The target was a cupin domain-containing protein from Actinomycetes, possibly a single domain of the full protein.

Target sequence: MDLGVWEMTEGGMYDTEADEVFVVLSGRATVQFLSPGGSVESVQELGPHTLMRLTAGTRTRWDVTQTLRKIYLTAPGG

Starting antibody Fv, numbered sequentially along each chain: VH: EVQLVQSGAEVKKPGSSVKVSCKASGYTFTRYAMHWVRQAPGQGLEWIGYIKPSIGYTKYAQKFQGRVTLTSDKSTSTAYMELSSLRSEDTAVYYCARQQKGHNNMDVWGQGTTVTVSS VL: DIQMTQSPSSLSASVGDRVTITCRASEHVKSYLSWYQQKPGKVPKLLIYNTKKLQEGVPSRFSGSGSGTDFTLTISSLQPEDVATYYCQHGDIDSYTFGQGTRLEIK

In silico complex, binder last:
């Protein structure tokens, strides 16, 4: 089990996720969960105290409006 | 300091394969995607693909689909690019490049590996 | 895949000139644009990310702007060390695309 802190400054990115659980320490963002074809399947708002789980292989779009910091837990080597 | 050190130059015959290595140091290898980009003599930059070492996820440019394989070895913090069925137009400098955290771009580049394909 | 077309393909300008390089996407980009500088004989270097943010260590004479399909890189006062080829770049999960490059020389 790997534990760490992750930070992303204002901006946006598309990503493919690993298995992860996280809690937001500070900042503001949204995460869009995408179909294989790129359609938005759901959207989650992120702010302080948000607890969230990511599943490996999930396609996402992150949009950060205030620098996001999160504590995350992942499998070793992830 | 963050470094990407690539394997040395290769001279290959048409129809063969080449495998280029890229050893990362100075950061947590599994937390960044690694890209491969090539540049033929006098030409621009051409994206080949990327690998996410944490989950083994790869994505390839359509042009290289079926000819390129990206792999990584987490224990040695090394990424590999293998390109098969080589042609003379594959002559280029091949770069590995680390994806910038939180962005869809590349902030650290290897020194490049020259691959020459000639008969 | 989104195609990125830069213009001009090459240009010459004098020291002190304001230089503008454009990058046009074949369709509306939903991500941010990056710019790279590649000096002769050197590896590419990230110059601007997030369309307009300067990478650490990049001089303030460089700036970026744009949205949608049209983006620009501006050098407010050209310096001799700015001789390079400049590339725009867009990326998402499925593909990353560079413009064909703009070669900048001092005349």

None of these antibodies was made or assayed, so every structure and every effect on binding is a computed prediction.

## Step 1: heavy-chain Y57A

Heavy-chain Y57A gave a binder predicted to be on par with the incumbent, which at this point was the starting design. In CDR-H2, Tyr57 had rested against Thr16, on a strand of the target. Alanine, with only a methyl group for a side chain, made no lasting contact. Since the whole ring could go at no apparent cost, tyrosine was probably contributing little on balance. The incumbent stayed.

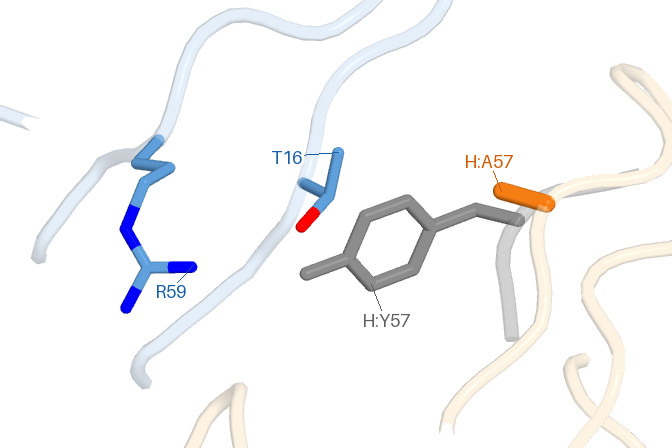
Heavy-chain Y57A near target Thr16 and Arg59, with the old side chain in gray, the new one in orange and target residues in blue. Throughout, dashed lines are the polar contacts of just the one model drawn; the description keeps to bonds found in a majority of the models.

## Step 2: light-chain I93L

The binder bearing light-chain I93L was predicted to stick to the target better than the incumbent. Ile93, in CDR-L3, had lain against the target's Tyr14, Asp15 and Arg59, and leucine met the same residues.

The two side chains are equal in size and similarly nonpolar, but leucine branches one carbon farther from the backbone. With the partners unchanged, the likely explanation was shape: leucine may have settled more comfortably against the tyrosine ring and the carbon portions of the charged side chains. This variant became the incumbent.

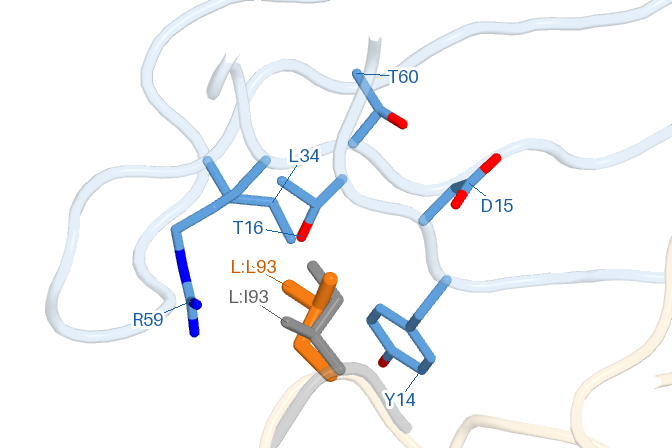
Light-chain I93L with target Tyr14, Asp15, Thr16, Leu34, Arg59 and Thr60.

## Step 3: light-chain N50D

Predicted binding strength for the light-chain N50D variant was level with that of the incumbent. Asn50, in CDR-L2, had formed a hydrogen bond to the backbone of Glu10 in a target loop. Aspartate only grazed Glu10 and Gly11.

Aspartate has nearly the shape of asparagine, but it lacks the amide hydrogen-bond donor and here brought a negative charge near an acidic residue. The even result suggested that the original bond was worth little, as is common for exposed bonds that compete with water. Asn50 was retained.

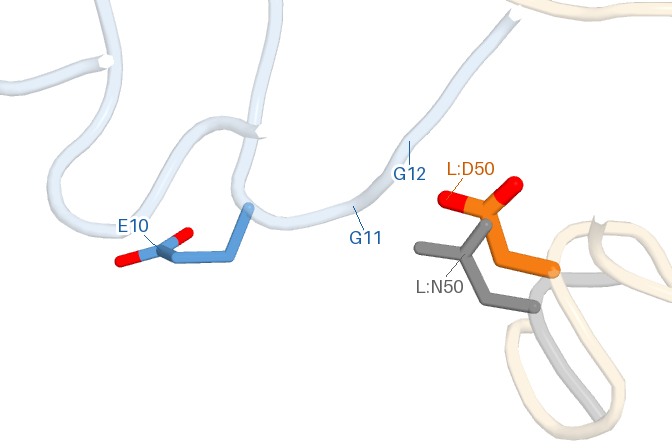
Light-chain N50D beside target Glu10, Gly11 and Gly12.

## Step 4: heavy-chain Y57W

With heavy-chain Y57W, the binder was expected to grip the target less well than the incumbent. Tryptophan leaned on the target's Thr16 just as tyrosine had, and its larger ring system found no new partner. The contacts did not explain the decline, although a broad, rigid indole may have been awkward to fit beside a small threonine. Together with the alanine result, this suggested that the position did not reward bulk for its own sake. The replacement was dropped.

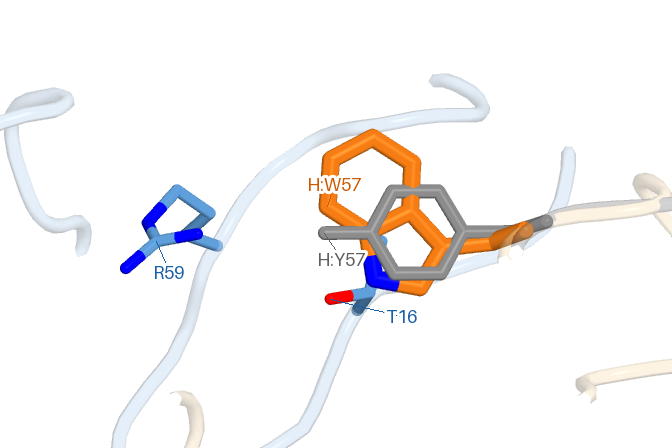
Heavy-chain Y57W near target Thr16 and Arg59.

## Step 5: heavy-chain I55V

Heavy-chain I55V produced what was likely a poorer binder than the incumbent. Ile55, in CDR-H2, had sat against Ala18 in a target loop, and valine still did so despite being one carbon shorter. Elsewhere, heavy-chain Arg31 lost its hydrogen bond to the backbone of target Gly78, and heavy-chain Asn104 no longer packed against target Tyr14.

An alanine offers little surface, so the binder has to supply the reach. Shortening the side chain may have loosened this fit and let the heavy chain shift slightly. Ile55 stayed.

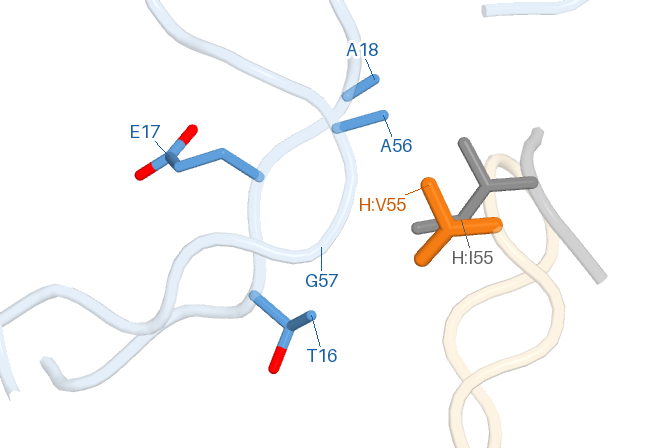
Heavy-chain I55V with target Thr16, Glu17, Ala18, Ala56 and Gly57.

## Step 6: light-chain D92M

The binder bearing light-chain D92M was predicted to hold the target far less well than the incumbent. Asp92, in CDR-L3, had lain against the target's Tyr14. The methionine variant could not be placed on the target with confidence, so its contacts were unknown.

Methionine often pairs well with aromatic rings, but proximity to a tyrosine does not guarantee room for a longer side chain. It may have crowded the site, or the loop may have needed a short polar residue to hold its shape. The incumbent was unchanged.

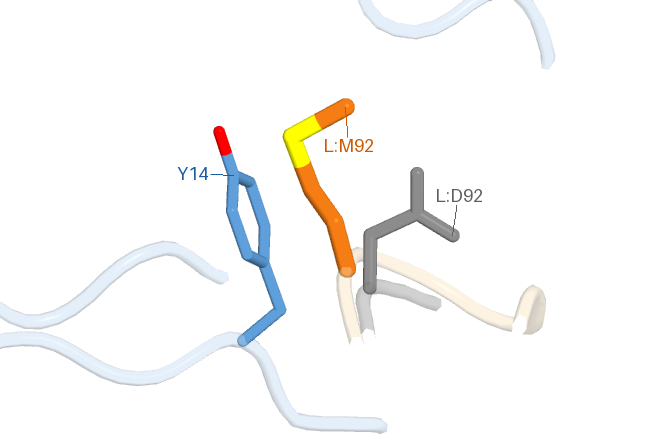
Light-chain D92M next to target Tyr14.

## Step 7: heavy-chain Y57L

Binding strength for the heavy-chain Y57L variant was computed to be higher than for the incumbent. Leucine took over tyrosine's contact with target Thr16. The surrounding changes looked unhelpful: heavy-chain Lys59 came close to the similarly charged target Arg59, heavy-chain Arg31 lost its bond to the backbone of target Gly78, and heavy-chain Lys52 stopped packing against target Thr16.

The gain was therefore not evident from the contacts. One reading was that a medium-sized aliphatic side chain could cover the threonine's methyl group, which alanine could not reach, without the bulk of a ring. Leu57 joined light-chain Leu93 in the new incumbent.

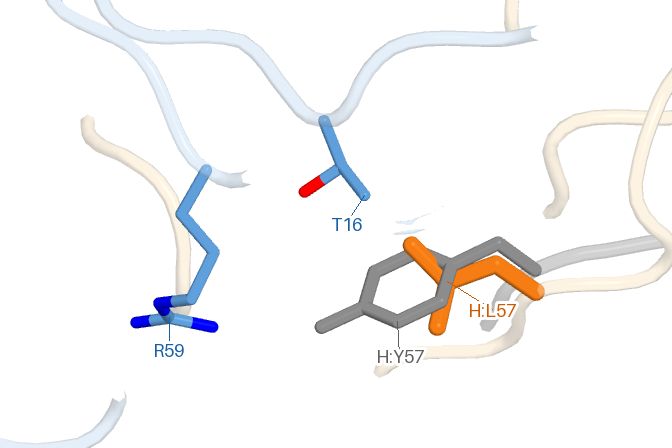
Heavy-chain Y57L near target Thr16 and Arg59.

## Step 8: heavy-chain N104W

With heavy-chain N104W, the modelled grip on the target was far weaker than the incumbent's. Asn104, in CDR-H3, had nestled against the target's Met13 and hydrogen-bonded to the backbone of Tyr14. No reliable bound arrangement emerged for the tryptophan variant.

A small amide can approach a strand closely enough to bond with its backbone. Tryptophan was plausibly too large for that spot, however well it might otherwise suit a neighboring methionine. Asn104 was kept.

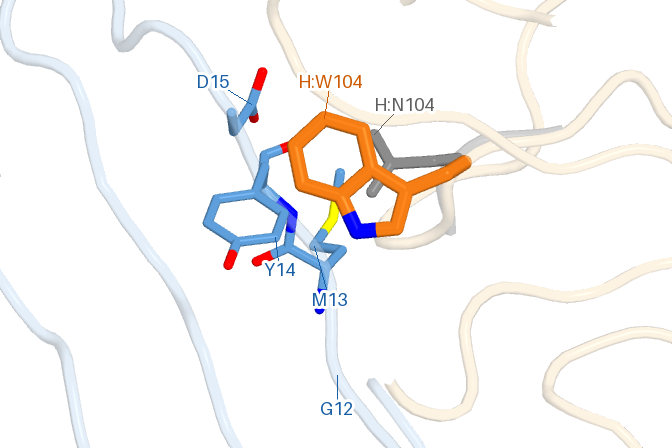
Heavy-chain N104W, laid onto the earlier design's pose, with target Gly12, Met13, Tyr14 and Asp15.

## Step 9: heavy-chain N105L

Heavy-chain N105L yielded what was likely a better binder than the incumbent. Neither the original asparagine nor the leucine at this CDR-H3 position made sustained contact with the target, so the interface offered no direct explanation.

A residue can also matter through the loop it belongs to. Leucine may have packed better within the antibody and steadied the adjacent Asn104, though this remained conjecture. The variant became the incumbent, now carrying heavy-chain Leu57 and Leu105 and light-chain Leu93.

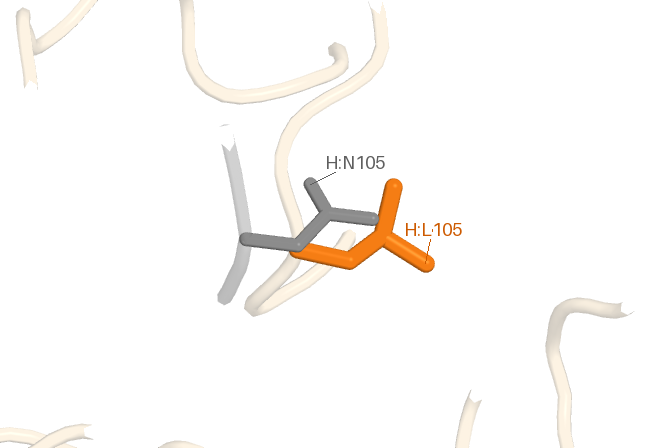
Heavy-chain N105L, with no target residue near enough to be drawn.

## Step 10: heavy-chain N104Y

The binder bearing heavy-chain N104Y was expected to stick to the target far worse than the incumbent. Like asparagine, tyrosine packed against target Met13 and bonded to the backbone of Tyr14. The losses lay farther away: heavy-chain Tyr32 left target Trp6, and light-chain Asp94 lost its salt bridge to target Arg59.

Making room for the ring may have displaced both antibody chains. Since tryptophan had also fared badly, the position appeared to need a compact residue, and preserving the local contacts was not enough. The replacement was not adopted.

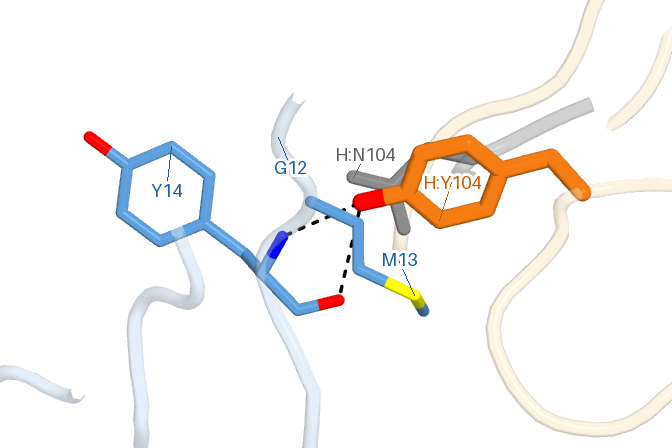
Heavy-chain N104Y beside target Gly12, Met13 and Tyr14.

## Step 11: heavy-chain H103Y

Predicted binding strength for the heavy-chain H103Y variant was far lower than for the incumbent. His103, in CDR-H3, had hydrogen-bonded to Thr9 in a target loop, and tyrosine did too. CDR-H1, however, changed its contacts. Heavy-chain Arg31 gained a hydrogen bond to target Tyr72 and moved away from the like charge of target Lys70, but both it and heavy-chain Tyr32 lost their packing against target Trp6.

The longer side chain may have kept its bond at the expense of the fit around Trp6, a cost that the seemingly helpful polar changes did not offset. His103 remained.

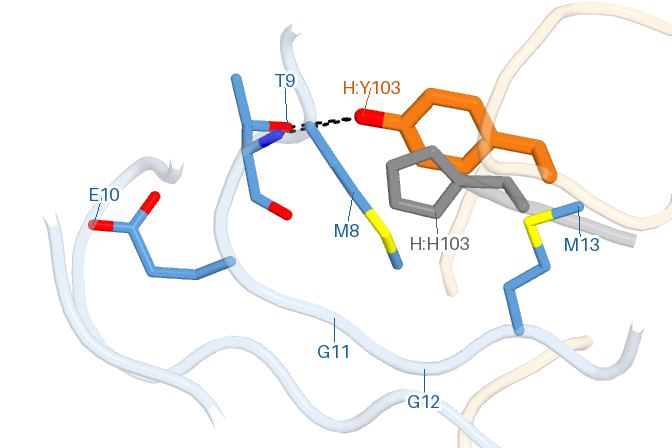
Heavy-chain H103Y along the target stretch from Met8 to Met13, including Thr9.

## Step 12: light-chain K30E

With light-chain K30E, the binder was predicted to grip the target about as well as the incumbent. Lys30, in CDR-L1, had only brushed the target's Tyr14 and Arg61, whereas glutamate formed a salt bridge with Arg61.

The charges were now complementary, but both partners in a salt bridge must give up some water and freedom of movement. Those costs may have cancelled the attraction. Lys30 was retained.

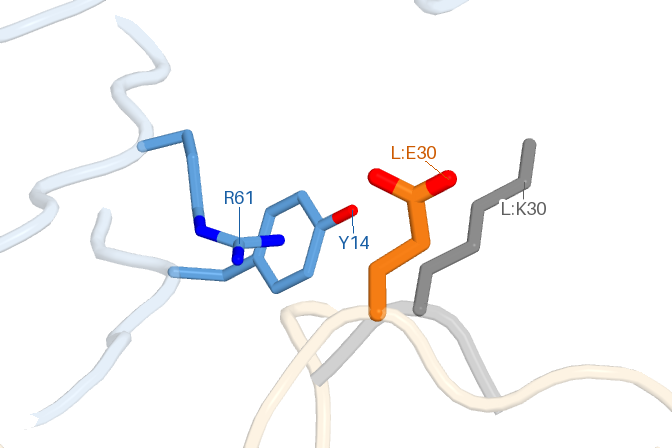
Light-chain K30E near target Tyr14 and Arg61.

## Step 13: heavy-chain L57I

Heavy-chain L57I resulted in what was likely a poorer binder than the incumbent. Leucine had packed against target Thr16, but isoleucine scarcely reached it. The heavy-chain framework residue Lys74 also lost its hydrogen bond to the backbone of target Gly77.

Moving the branch next to the backbone apparently pulled nonpolar surface away from the threonine. Across alanine, tyrosine, tryptophan and the two isomers, the position seemed to respond to shape more than to size or hydrophobicity alone. Leu57 stayed.

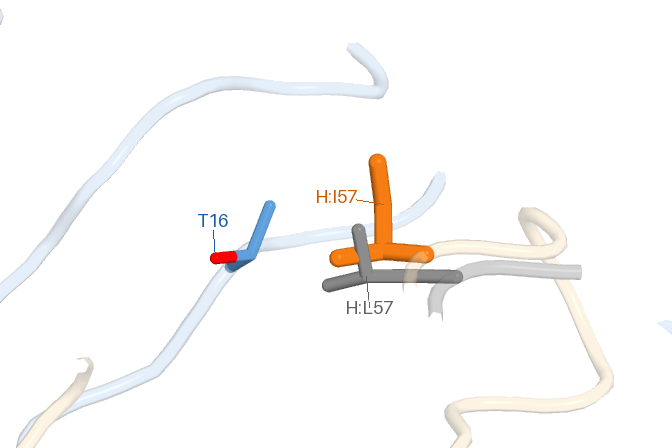
Heavy-chain L57I next to target Thr16.

## Step 14: light-chain D92N

The binder bearing light-chain D92N was computed to stick to the target about as well as the incumbent. Asparagine preserved aspartate's packing against target Tyr14, although nearby light-chain Asp94 lost its salt bridge to target Arg59.

This helped to interpret the methionine result. The negative charge at position 92 appeared dispensable, so a short, polar side chain was the more likely requirement. The loss of the Asp94 bridge was also tolerated here, which suggested that it did not by itself explain the large drop with heavy-chain N104Y. Asp92 was kept.

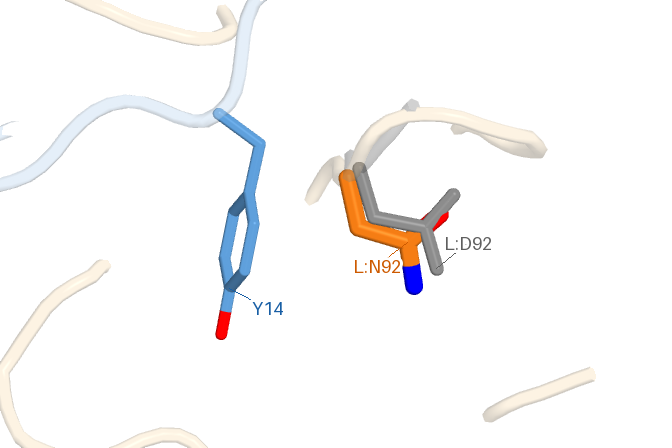
Light-chain D92N next to target Tyr14.

## Step 15: light-chain Y32H

Modelled binding strength for the light-chain Y32H variant matched that of the incumbent. Tyr32, in CDR-L1, had lain over the target's Gly11 and Gly12, and histidine did the same. Glycines leave the backbone open to a flat side chain, and either ring seemed able to cover it. The incumbent stood.

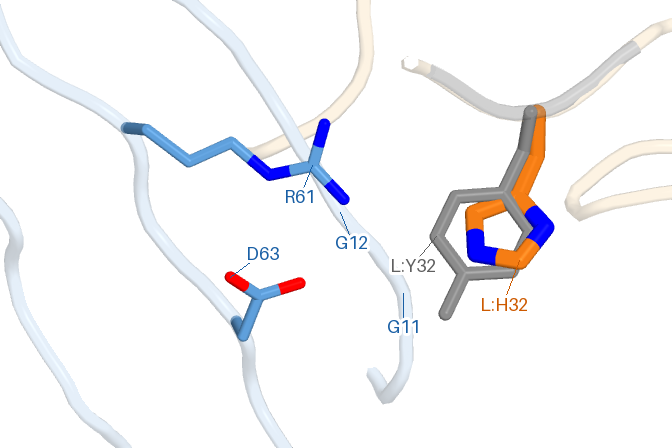
Light-chain Y32H with target Gly11, Gly12, Arg61 and Asp63.

## The final design and what the target favored

The best design combined light-chain I93L with heavy-chain Y57L and N105L. It was predicted to bind far better than the starting antibody, with moderate confidence in the modelled interface.

Final sequences: VH: EVQLVQSGAEVKKPGSSVKVSCKASGYTFTRYAMHWVRQAPGQGLEWIGYIKPSIGLTKYAQKFQGRVTLTSDKSTSTAYMELSSLRSEDTAVYYCARQQKGHNLMDVWGQGTTVTVSS VL: DIQMTQSPSSLSASVGDRVTITCRASEHVKSYLSWYQQKPGKVPKLLIYNTKKLQEGVPSRFSGSGSGTDFTLTISSLQPEDVATYYCQHGDLDSYTFGQGTRLEIK

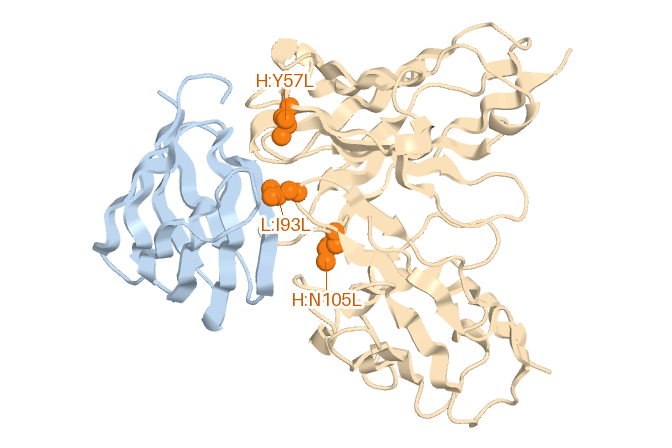
The whole final complex, with the target in pale blue, the binder in pale orange and the side chains that differ from the start as orange spheres.

Much of the modelled interface followed the target from Trp6 to Ala18. At one end of this stretch, the predictions favored keeping heavy-chain Arg31 and Tyr32 against Trp6, which heavy-chain Lys101 also touched. In the middle, they favored histidine at heavy-chain 103 for Thr9, a compact asparagine at heavy-chain 104 for Met13 and the Tyr14 backbone, and a short polar residue at light-chain 92 beside Tyr14. Either tyrosine or histidine served at light-chain 32, over the glycines.

The preferred nonpolar residues were aliphatic and specific in shape: leucine at light-chain 93 against Tyr14, Asp15 and Arg59, leucine at heavy-chain 57 against Thr16, and isoleucine at heavy-chain 55 against Thr16 and Ala18. Leucine was also favored at heavy-chain 105, without any steady contact.

Salt bridges linked heavy-chain Arg31 to target Glu20, heavy-chain Lys52 to Asp15, light-chain Lys53 to Glu10 and light-chain Asp94 to Arg59. None of these binder residues was replaced, and adding a bridge to Arg61 brought no predicted gain. The predictions argued most strongly against larger aromatic residues at heavy-chain 103 and 104 and methionine at light-chain 92, and also against valine at heavy-chain 55 and tryptophan or isoleucine at heavy-chain 57. Overall, they favored a close fit of modestly sized side chains over added bulk or charge.